# Side-chain requirements for an antibody against the S1 domain of polyribonucleotide nucleotidyltransferase

The surface covered by the antibody Fv studied here is a group of β-strands and adjoining loops on the S1 motif domain of *Bordetella petrii* polyribonucleotide nucleotidyltransferase, where hydrophobic side chains lie among charged ones. Every structure and binding outcome described below is predicted by computation rather than measured.

Target sequence: GQVYDGSVLRLLDFGAIVQVLPGRDGLLHISEIANYRIANINDVLKVGQQVRVKVIEADDKGRLRLSVK

Starting design: VH: EVQLVESGGGLVQPGGSLRLSCAASGFTFDDDHYHWVRQAPGKGLEWVGAIYAPDGYENYADSVKGRFTISADTSKNTAYLQMNSLRAEDTAVYYCARDDEDSWYQGFDYWGQGTLVTVSS VL: DIQMTQSPSSLSASVGDRVTITCRASQVVRKFLAWYQQKPGKAPKLLIYAASSLQSGVPSRFSGSGSGTDFTLTISSLQPEDFATYYCQQNLRLPYTFGQGTKVEIK

This is the structural model for those sequences.
């Protein structure tokens, strides 16, 4: 549930990998970016962009799920 | 153990259509992030598009946008490439590929054998 | 789109030689650079990911280096089975793009 200022590391077709702390990355799924369907992640995010994200859960392998909402 | 098998290639006239399949085994297809990559005879590799099936997010290279559609049937562990309005420059071996979903830094570590599509009069 | 340019387009070398192939990205790709080997009639095989990480099952004579825009694949002692075409690929952002390939021929 914590909020971080993260940095976009990589853009996938379904979301972005965002570094929230050194050595800690999470997935910002494309559905968690806006309240409308985004056709292309490149139109809304850029590599290196700073984004404020909230950790909404961790998966079975401890990988973080993120949201800007 | 882990396999991707493409099928559906063949000879088709310009303007025609063809549907390719990529059958996956040894994976949970529910995490389905599949890519299509093509290689024209004697040429290099070109990424065609991808699907993330749980949410239906599809992405396409500009060269195929509007003509190709990627879909998936999770119950059959199969991804599809519907190719419409085919052109001679679409002639290629078509591969499906997958990266390891457990590593966001990996390349394509799983590839099918490819299926040849020839677009010729 | 990020263009990937490989050099050389082809080379011939003897068994035991050190072989170096380079790849240049038109924009910074950080470490999101992979190398593939492709033998005739076969699908590509992943060799290196994240610029320098060796894929499981790949012989240690293969190594990758570089970051940013300039990358190198090295085969420290060329073997007969290394006859193939090699491709770099950026997977930083869509569309993922490949270099034009480098064909390695054994003398």
């Amino acid at each position: 549930g914590q909020v971080y200022d993260g940095s976009v590391l990589r853009l996938l077709d379904f979301g972005a990998i965002v570094q929230v702390l050194p050595g800690r990355d999470g997935l910002l799924h494309i559905s968690e970016i806006a309240n409308y369907r985004i056709a292309n992640i490149n139109d809304v995010l850029k590599v290196g962009q700073q984004v404020r994200v909230k950790v909404i859960e961790a998966d079975d392998k401890g990988r973080l799920r993120l949201s800007v909402k | 153990e882990v396999q991707l098998v493409e099928s559906g290639g063949g000879l088709v006239q310009p303007g025609g259509s063809l549907r390719l399949s990529c059958a996956a085994s040894g994976f949970t297809f529910d995490d389905d992030h599949y890519h299509w990559v093509r290689q024209a005879p004697g040429k290099g590799l070109e990424w065609v598009g991808a699907i993330y099936a749980p949410d239906g997010y599809e992405n396409y290279a500009d060269s195929v946008k509007g003509r190709f559609t990627i879909s998936a049937d999770t119950s059959k562990n199969t991804a599809y490439l519907q190719m419409n309005s085919l052109r001679a420059e679409d002639t290629a071996v078509y591969y499906c590929a997958r990266d390891d979903e457990d590593s966001w830094y990996q390349g394509f570590d799983y590839w099918g054998q490819g299926t040849l599509v020839t677009v010729s009069s | 789109d990020i263009q990937m340019t490989q050099s050389p387009s082809s080379l011939s070398a003897s068994v035991g030689d050190r072989v170096t192939i380079t790849c240049r990205a038109s924009q910074v790709v950080r470490k999101f650079l992979a190398w593939y080997q492709q033998k005739p009639g076969k699908a590509p095989k992943l060799l290196i990911y994240a610029a320098s990480s060796l894929q499981s099952g790949v012989p240690s004579r293969f190594s990758g280096s570089g970051s940013g825009t300039d990358f190198t694949l090295t085969i420290s002692s060329l073997q007969p089975e290394d006859f193939a075409t090699y491709y770099c690929q950026q997977n930083l952002r869509l569309p993922y793009t490949f270099g034009q390939g480098t064909k390695v021929e054994i003398k």

Residues are numbered sequentially along each chain, not by an antibody convention. Initially, heavy-chain CDR-H3 lies across the target's strands, CDR-H1 and CDR-H2 meet its Asp13–Phe14 loop, and the light chain follows the strand carrying target Arg10. Each variant is compared with its parent, the best design at that point.

## 1. Heavy-chain His33 to Tyr and Trp104 to Leu

With heavy-chain His33 changed to Tyr and Trp104 to Leu, the antibody is predicted to end up binding far worse. In the parent, His33 hydrogen-bonds to target Asp13 and rests against Phe14, while Trp104 spans target Ile17, Asp25, Gly26, Leu27 and Arg63. The variant cannot be placed reliably and is discarded. Leucine probably covers less of this broad patch than an indole does, although either substitution could be responsible.

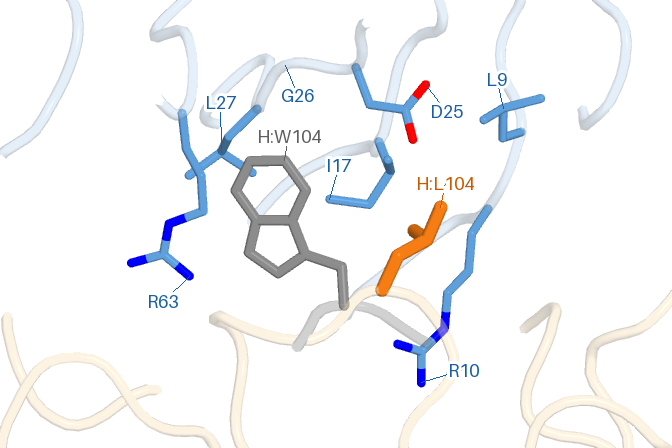
Heavy-chain Trp104 to Leu is overlaid on the parent's pose near target Ile17, Leu27 and Arg63, with the old side chain gray, the new one orange and target residues blue. Only one of the repeated predictions is pictured each time, with dashes for its possible hydrogen bonds; the description keeps to bonds found in a majority of the models.

## 2. Heavy-chain Asp99 to Glu; light-chain Arg30 to Asn and Asn91 to Tyr

Changing heavy-chain Asp99 to Glu, light-chain Arg30 to Asn and light-chain Asn91 to Tyr makes predicted binding stronger. Asp99 only grazes target Arg10, whereas glutamate, one methylene longer, forms a salt bridge with it. Tyr91 preserves the packing and backbone hydrogen bond to that arginine. Asn30 gives up hydrogen bonds to the target backbone at Val8 and Leu9. The salt bridge plausibly outweighs this loss, but is not tested alone. All three substitutions are carried forward.

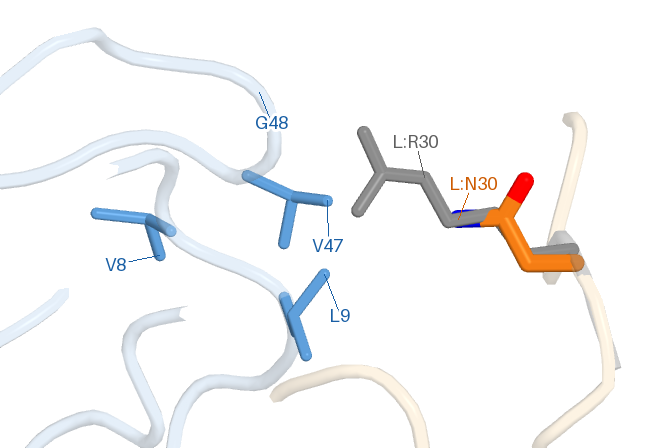
Light-chain Arg30 to Asn is shown beside target Val8, Leu9 and Val47.

## 3. Heavy-chain Tyr52 to Met and Asn59 to Lys

With heavy-chain Tyr52 changed to Met and Asn59 to Lys, modelled engagement with the target likely fades sharply. The parent's Tyr52 lies against target Phe14, and its Asn59 hydrogen-bonds to the backbone of target Asp13. Long, flexible side chains may hold this loop less well, but no dependable complex emerges to show how. The parent is retained.

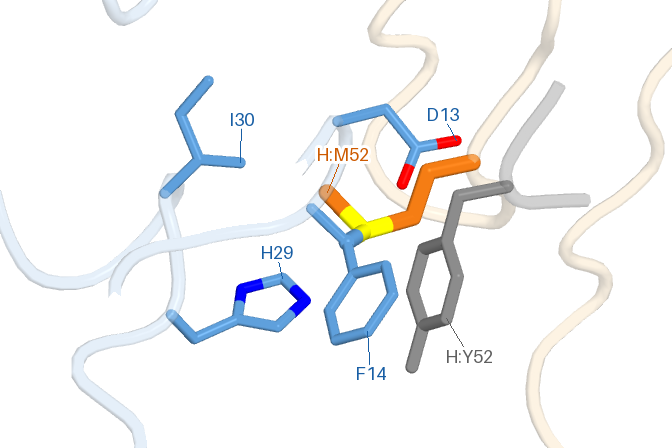
Heavy-chain Tyr52 to Met is shown near target Asp13 and Phe14.

## 4. Heavy-chain Glu99 to Gln; light-chain Tyr91 to Phe and Tyr96 to Gly

Should heavy-chain Glu99 to Gln be adopted with light-chain Tyr91 to Phe and Tyr96 to Gly, the target is expected to be held far more weakly. All three parent residues contact target Arg10. Glutamine lacks the charge for the salt bridge, and glycine has no side chain to replace the hydrogen-bonding Tyr96, so the arginine probably loses support. The new geometry is uncertain, and none of the substitutions is kept.

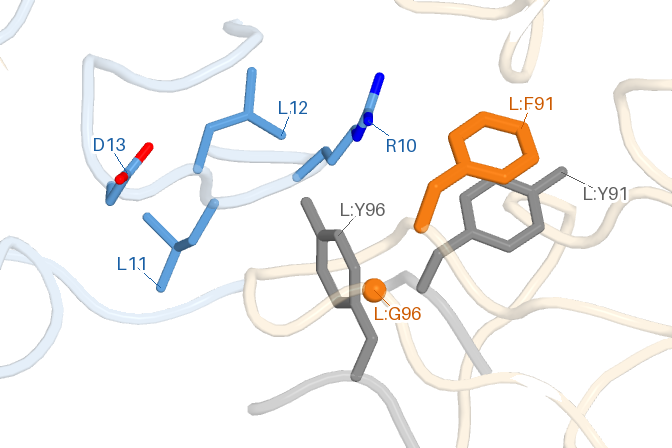
Light-chain Tyr91 to Phe and Tyr96 to Gly appear alongside target Arg10 through Asp13.

## 5. Heavy-chain Tyr57 to Arg

As for heavy-chain Tyr57 to Arg, the antibody ends up binding worse in the prediction. The CDR-H2 tyrosine rests on target Ile30 and Arg37. Arginine touches target Asp13 and Ile30 and hydrogen-bonds to the Ile38 backbone, but brings its positive charge close to Arg37. Heavy-chain Asp55 and Gly56 also lose their hydrogen bonds to target His29 and Arg37. Repulsion in this arrangement may outweigh the new contacts, and the parent stands.

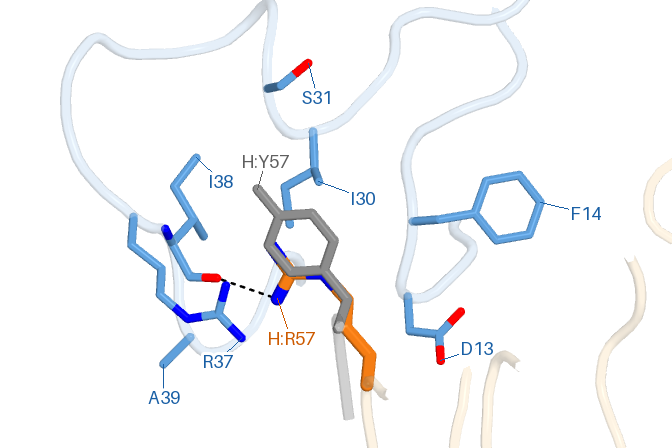
Heavy-chain Tyr57 to Arg is shown among target Asp13, Ile30, Arg37 and Ile38.

## 6. Heavy-chain Trp104 to Leu; light-chain Tyr91 to Gly

Changing heavy-chain Trp104 to Leu and light-chain Tyr91 to Gly makes computed binding much weaker. One lost ring covers the patch around target Ile17 and Leu27, and the other flanks target Arg10. The variant has no trustworthy placement and is dropped. Both Leu104 variants fare badly, suggesting a need for the larger side chain, although neither isolates it.

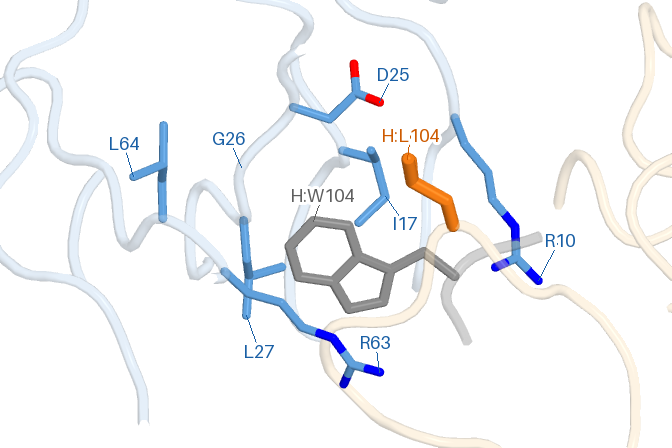
Heavy-chain Trp104 to Leu faces target Ile17, Asp25, Gly26 and Leu27.

## 7. Heavy-chain Tyr57 to Val; light-chain Asn30 to Phe and Tyr96 to Asn

For the variant combining heavy-chain Tyr57 to Val with light-chain Asn30 to Phe and Tyr96 to Asn, predicted engagement likely falls steeply. In the parent, Tyr57 contacts target Ile30 and Arg37, Asn30 skims target Val47, and Tyr96 hydrogen-bonds to target Arg10. The shorter residues at 57 and 96 may fall short of their partners, but the complex is too uncertain to tell. The parent is unchanged.

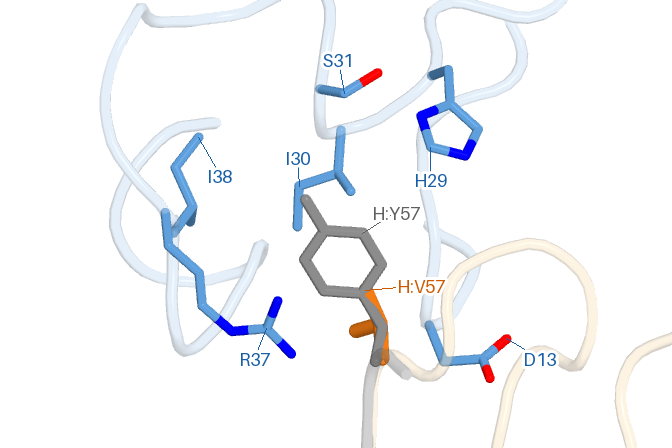
Heavy-chain Tyr57 to Val is superimposed on the parent's pose near target Ile30 and Arg37.

## 8. Heavy-chain Glu101 to Pro; light-chain Tyr96 to Ile

Should heavy-chain Glu101 to Pro and light-chain Tyr96 to Ile be adopted, the target is predicted to be held more weakly. Pro101 keeps the backbone hydrogen bond to target Arg63. The nonpolar Ile96, however, loses the hydrogen bond to target Arg10 and finds no stable partner, and heavy-chain Gly56 loses its bond to target Arg37. The contacts point toward position 96 without excluding the proline. Neither substitution is retained.

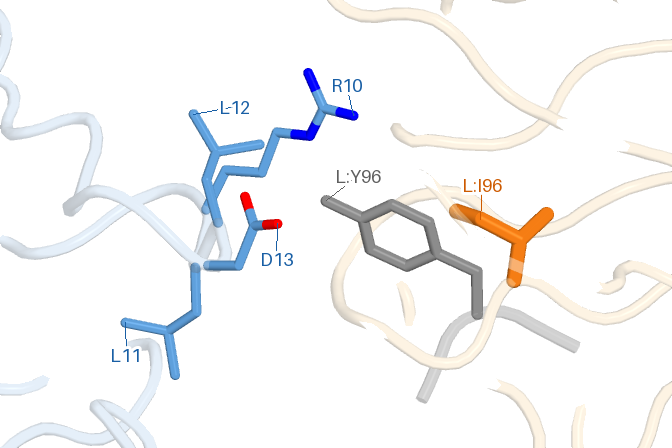
Light-chain Tyr96 to Ile is shown with target Arg10 through Asp13.

## 9. Heavy-chain His33 to Phe and Gly56 to Ser; light-chain Arg93 to Pro

As for heavy-chain His33 to Phe and Gly56 to Ser with light-chain Arg93 to Pro, modelled binding ends up far worse. In the parent, His33 hydrogen-bonds to target Asp13, Gly56 makes a backbone hydrogen bond with target Arg37, and Arg93 leans on target Leu11. Phenylalanine cannot supply histidine's hydrogen bond, and the other substitutions may restrict their loops. Without a credible complex, these possibilities remain unresolved. The variant is set aside.

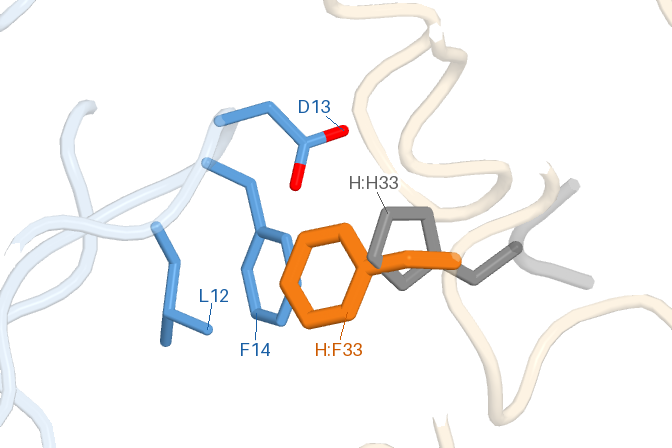
Heavy-chain His33 to Phe is laid onto the parent's pose beside target Leu12, Asp13 and Phe14.

## 10. Light-chain Leu94 to Tyr

Changing light-chain Leu94 to Tyr makes predicted binding weaker. Both residues contact target Asp13 from CDR-L3, and tyrosine adds a hydrogen bond to it. However, the backbone bond to target Asn42 disappears, as do the heavy-chain bonds to target His29 and Arg37. The larger ring may shift the antibody, so that one new bond costs several others. Leu94 stays.

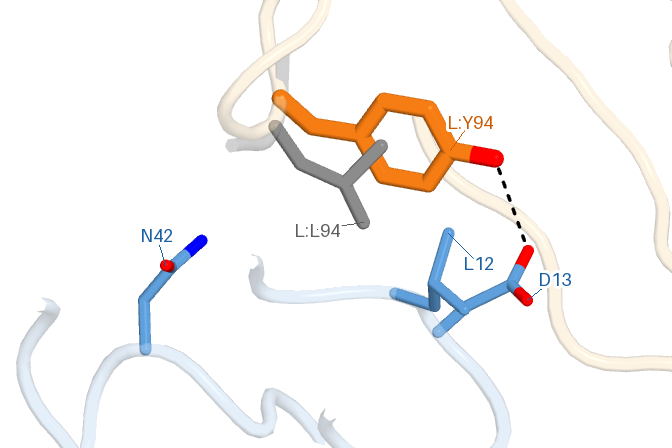
Light-chain Leu94 to Tyr appears with target Leu12, Asp13 and Asn42.

## 11. Light-chain Leu92 to Ala and Arg93 to Gln

With light-chain Leu92 changed to Ala and Arg93 to Gln, computed engagement likely intensifies. Ala92 loses contact with target Val47 but keeps the backbone-to-backbone hydrogen bond with target Leu11, against which Gln93 packs as arginine did. Elsewhere, light-chain Asn30 gains a hydrogen bond to the target Leu9 backbone and heavy-chain Tyr57 reaches target Asp13, while heavy-chain Gly56 releases target Arg37. Smaller CDR-L3 side chains may let the antibody settle differently. Both substitutions enter the parent.

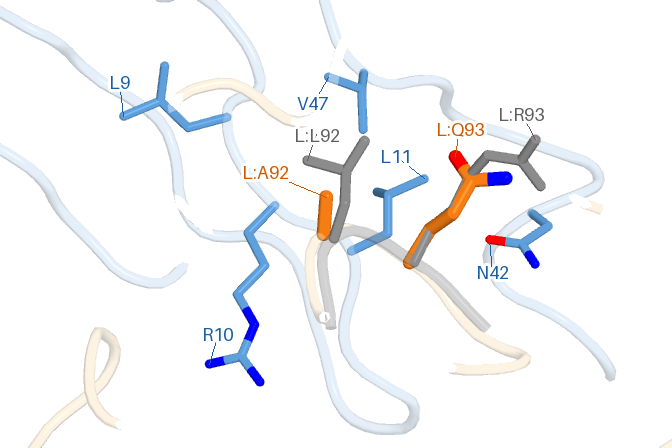
Light-chain Leu92 to Ala and Arg93 to Gln are shown near target Leu9, Leu11 and Val47.

## 12. Heavy-chain Tyr57 to Arg

Should heavy-chain Tyr57 to Arg be adopted in this parent, the target is expected to be held more tightly. Tyrosine contacts target Asp13, Ile30 and Arg37, whereas arginine lies against Asp13 and Phe14, and heavy-chain Asn59 gains a hydrogen bond to that aspartate. Unlike in variant 5, no close approach to target Arg37 appears. The two parents differ only at light-chain positions 92 and 93, which presumably allow the arginine to favor the acidic loop. Arg57 is carried forward.

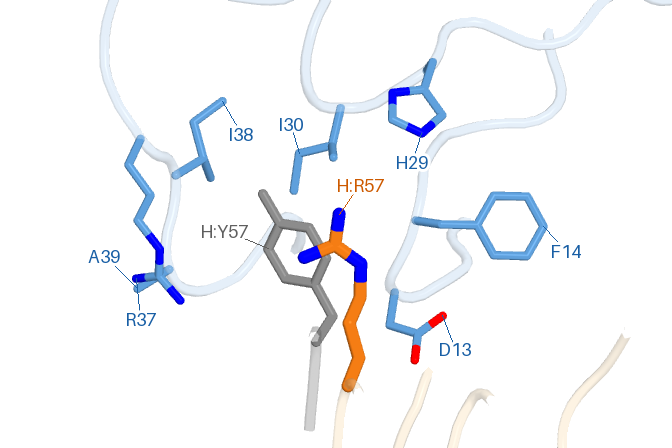
Heavy-chain Tyr57 to Arg is shown among target Asp13, Phe14, Ile30 and Arg37.

## 13. Heavy-chain Tyr52 to Arg; light-chain Asn30 to Thr

As for heavy-chain Tyr52 to Arg with light-chain Asn30 to Thr, the antibody is predicted to bind about as well as before. Arg52 still rests on target Phe14, perhaps because its flat guanidinium group can stand in for a ring. Thr30 keeps the hydrogen bond to the target Leu9 backbone and adds contact with Val47, while heavy-chain Asn59 loses its bond to target Asp13. Gains and losses appear to balance, and the parent remains.

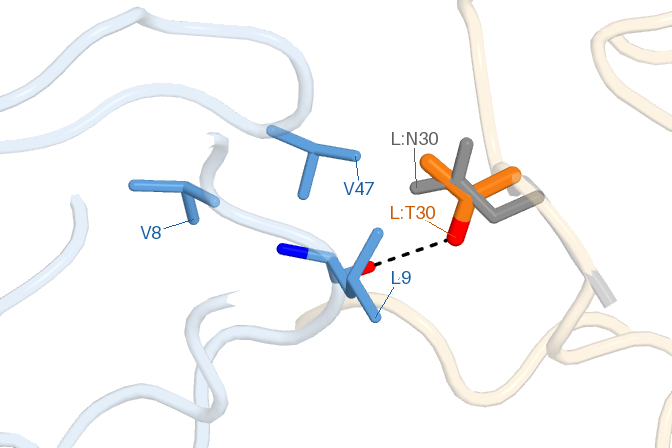
Light-chain Asn30 to Thr appears beside target Val8, Leu9 and Val47.

## 14. Heavy-chain Asp102 to Trp; light-chain Tyr91 to Asp and Tyr96 to Gln

Combining heavy-chain Asp102 to Trp with light-chain Tyr91 to Asp and Tyr96 to Gln makes modelled binding much weaker. Asp102 forms salt bridges with target Lys61 and Arg63; tryptophan touches both but offers no countercharge. Asp91 keeps only its backbone bond to target Arg10, which Gln96 scarcely reaches. A new salt bridge from heavy-chain Glu101 to that arginine apparently cannot compensate, and the variant is rejected.

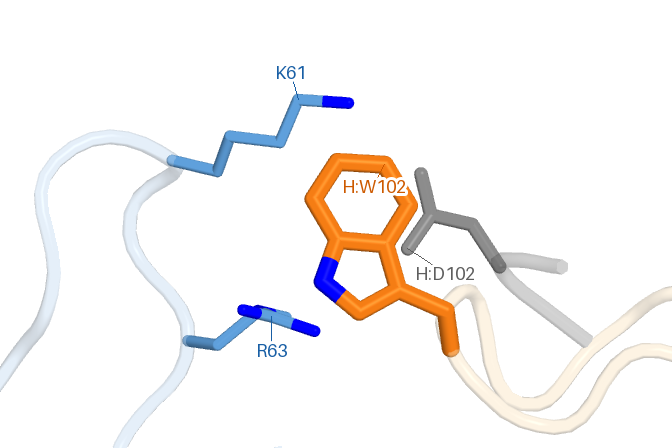
Heavy-chain Asp102 to Trp is shown with target Lys61 and Arg63.

## 15. Heavy-chain Tyr52 to Thr and Asn59 to Trp

With heavy-chain Tyr52 changed to Thr and Asn59 to Trp, predicted engagement likely fades. Position 52 exchanges packing against target Phe14 for a hydrogen bond to Asp13. Position 59 loses its own hydrogen bond and instead lies against target Asp13 and Asn40. Heavy-chain Arg57 leaves the loop for target Ile30 and Ile38, possibly displaced by the indole. Neither substitution is kept.

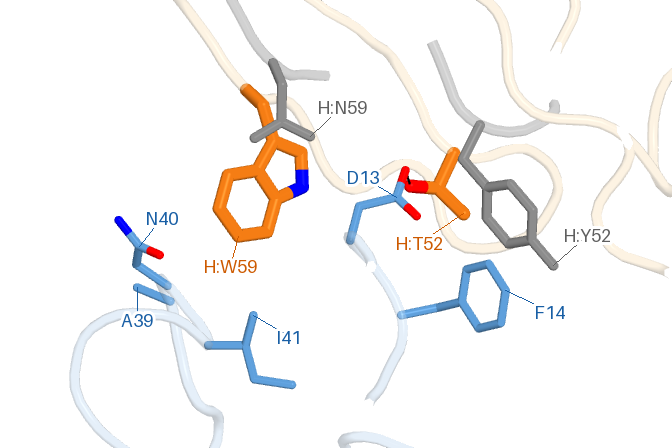
Heavy-chain Tyr52 to Thr and Asn59 to Trp appear near target Asp13, Phe14 and Asn40.

## 16. Heavy-chain His33 to Phe; light-chain Asn30 to Tyr

Should heavy-chain His33 to Phe and light-chain Asn30 to Tyr be adopted, the target is predicted to be held far more weakly. Phe33 still touches target Asp13 and Phe14, and Tyr30 spreads over target Leu9, Val47 and Gly48. Each position loses a hydrogen bond, however, to Asp13 and the Leu9 backbone respectively. Packing seems a poor replacement for these polar contacts, although the two effects cannot be separated. The parent is retained.

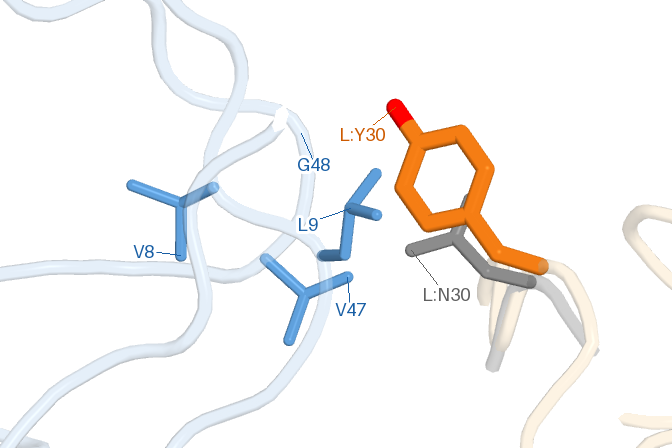
Light-chain Asn30 to Tyr is shown beside target Leu9, Val47 and Gly48.

## The final design and the preferences of the target

The best design is variant 12, which is predicted to bind far better than the starting antibody and has a confidently modelled interface. It carries heavy-chain Tyr57 to Arg and Asp99 to Glu, with light-chain Arg30 to Asn, Asn91 to Tyr, Leu92 to Ala and Arg93 to Gln.

Final design: VH: EVQLVESGGGLVQPGGSLRLSCAASGFTFDDDHYHWVRQAPGKGLEWVGAIYAPDGRENYADSVKGRFTISADTSKNTAYLQMNSLRAEDTAVYYCAREDEDSWYQGFDYWGQGTLVTVSS VL: DIQMTQSPSSLSASVGDRVTITCRASQVVNKFLAWYQQKPGKAPKLLIYAASSLQSGVPSRFSGSGSGTDFTLTISSLQPEDFATYYCQQYAQLPYTFGQGTKVEIK

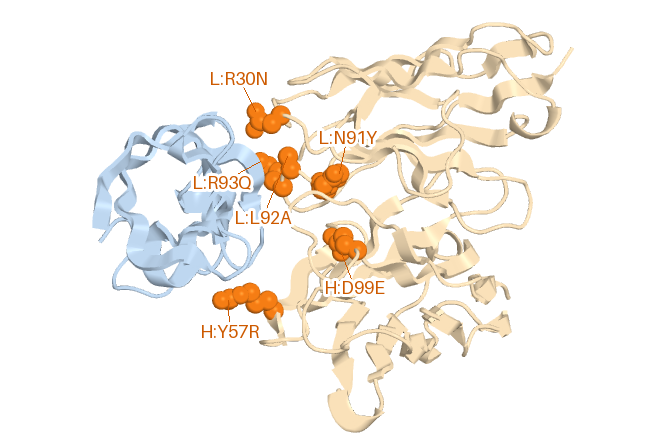
The final complex shows the target in pale blue and the antibody in pale orange, with side chains that differ from the start as orange spheres.

The predictions favor a binder that satisfies three regions, although most positions are tested only in combination. On the target's strand face, they favor a broad aromatic at heavy-chain 104 and an acid at heavy-chain 102, opposite target Lys61 and Arg63. Around target Arg10, they favor tyrosines at light-chain 91 and 96; heavy-chain Glu99 accompanies an improvement, though its salt bridge is not among the final design's main contacts. At the target's Asp13–Phe14 loop, they favor compact hydrogen-bonding residues at heavy-chain 33 and 59, a flat group at 52, and arginine at 57 when light-chain Ala92 and Gln93 are present.

Along the light-chain edge, the predictions favor a small polar residue at 30 and leucine over tyrosine at 94. They disfavor shrinking the central aromatics, trading hydrogen bonds or salt bridges for bulk, and placing positive charge beside target Arg37.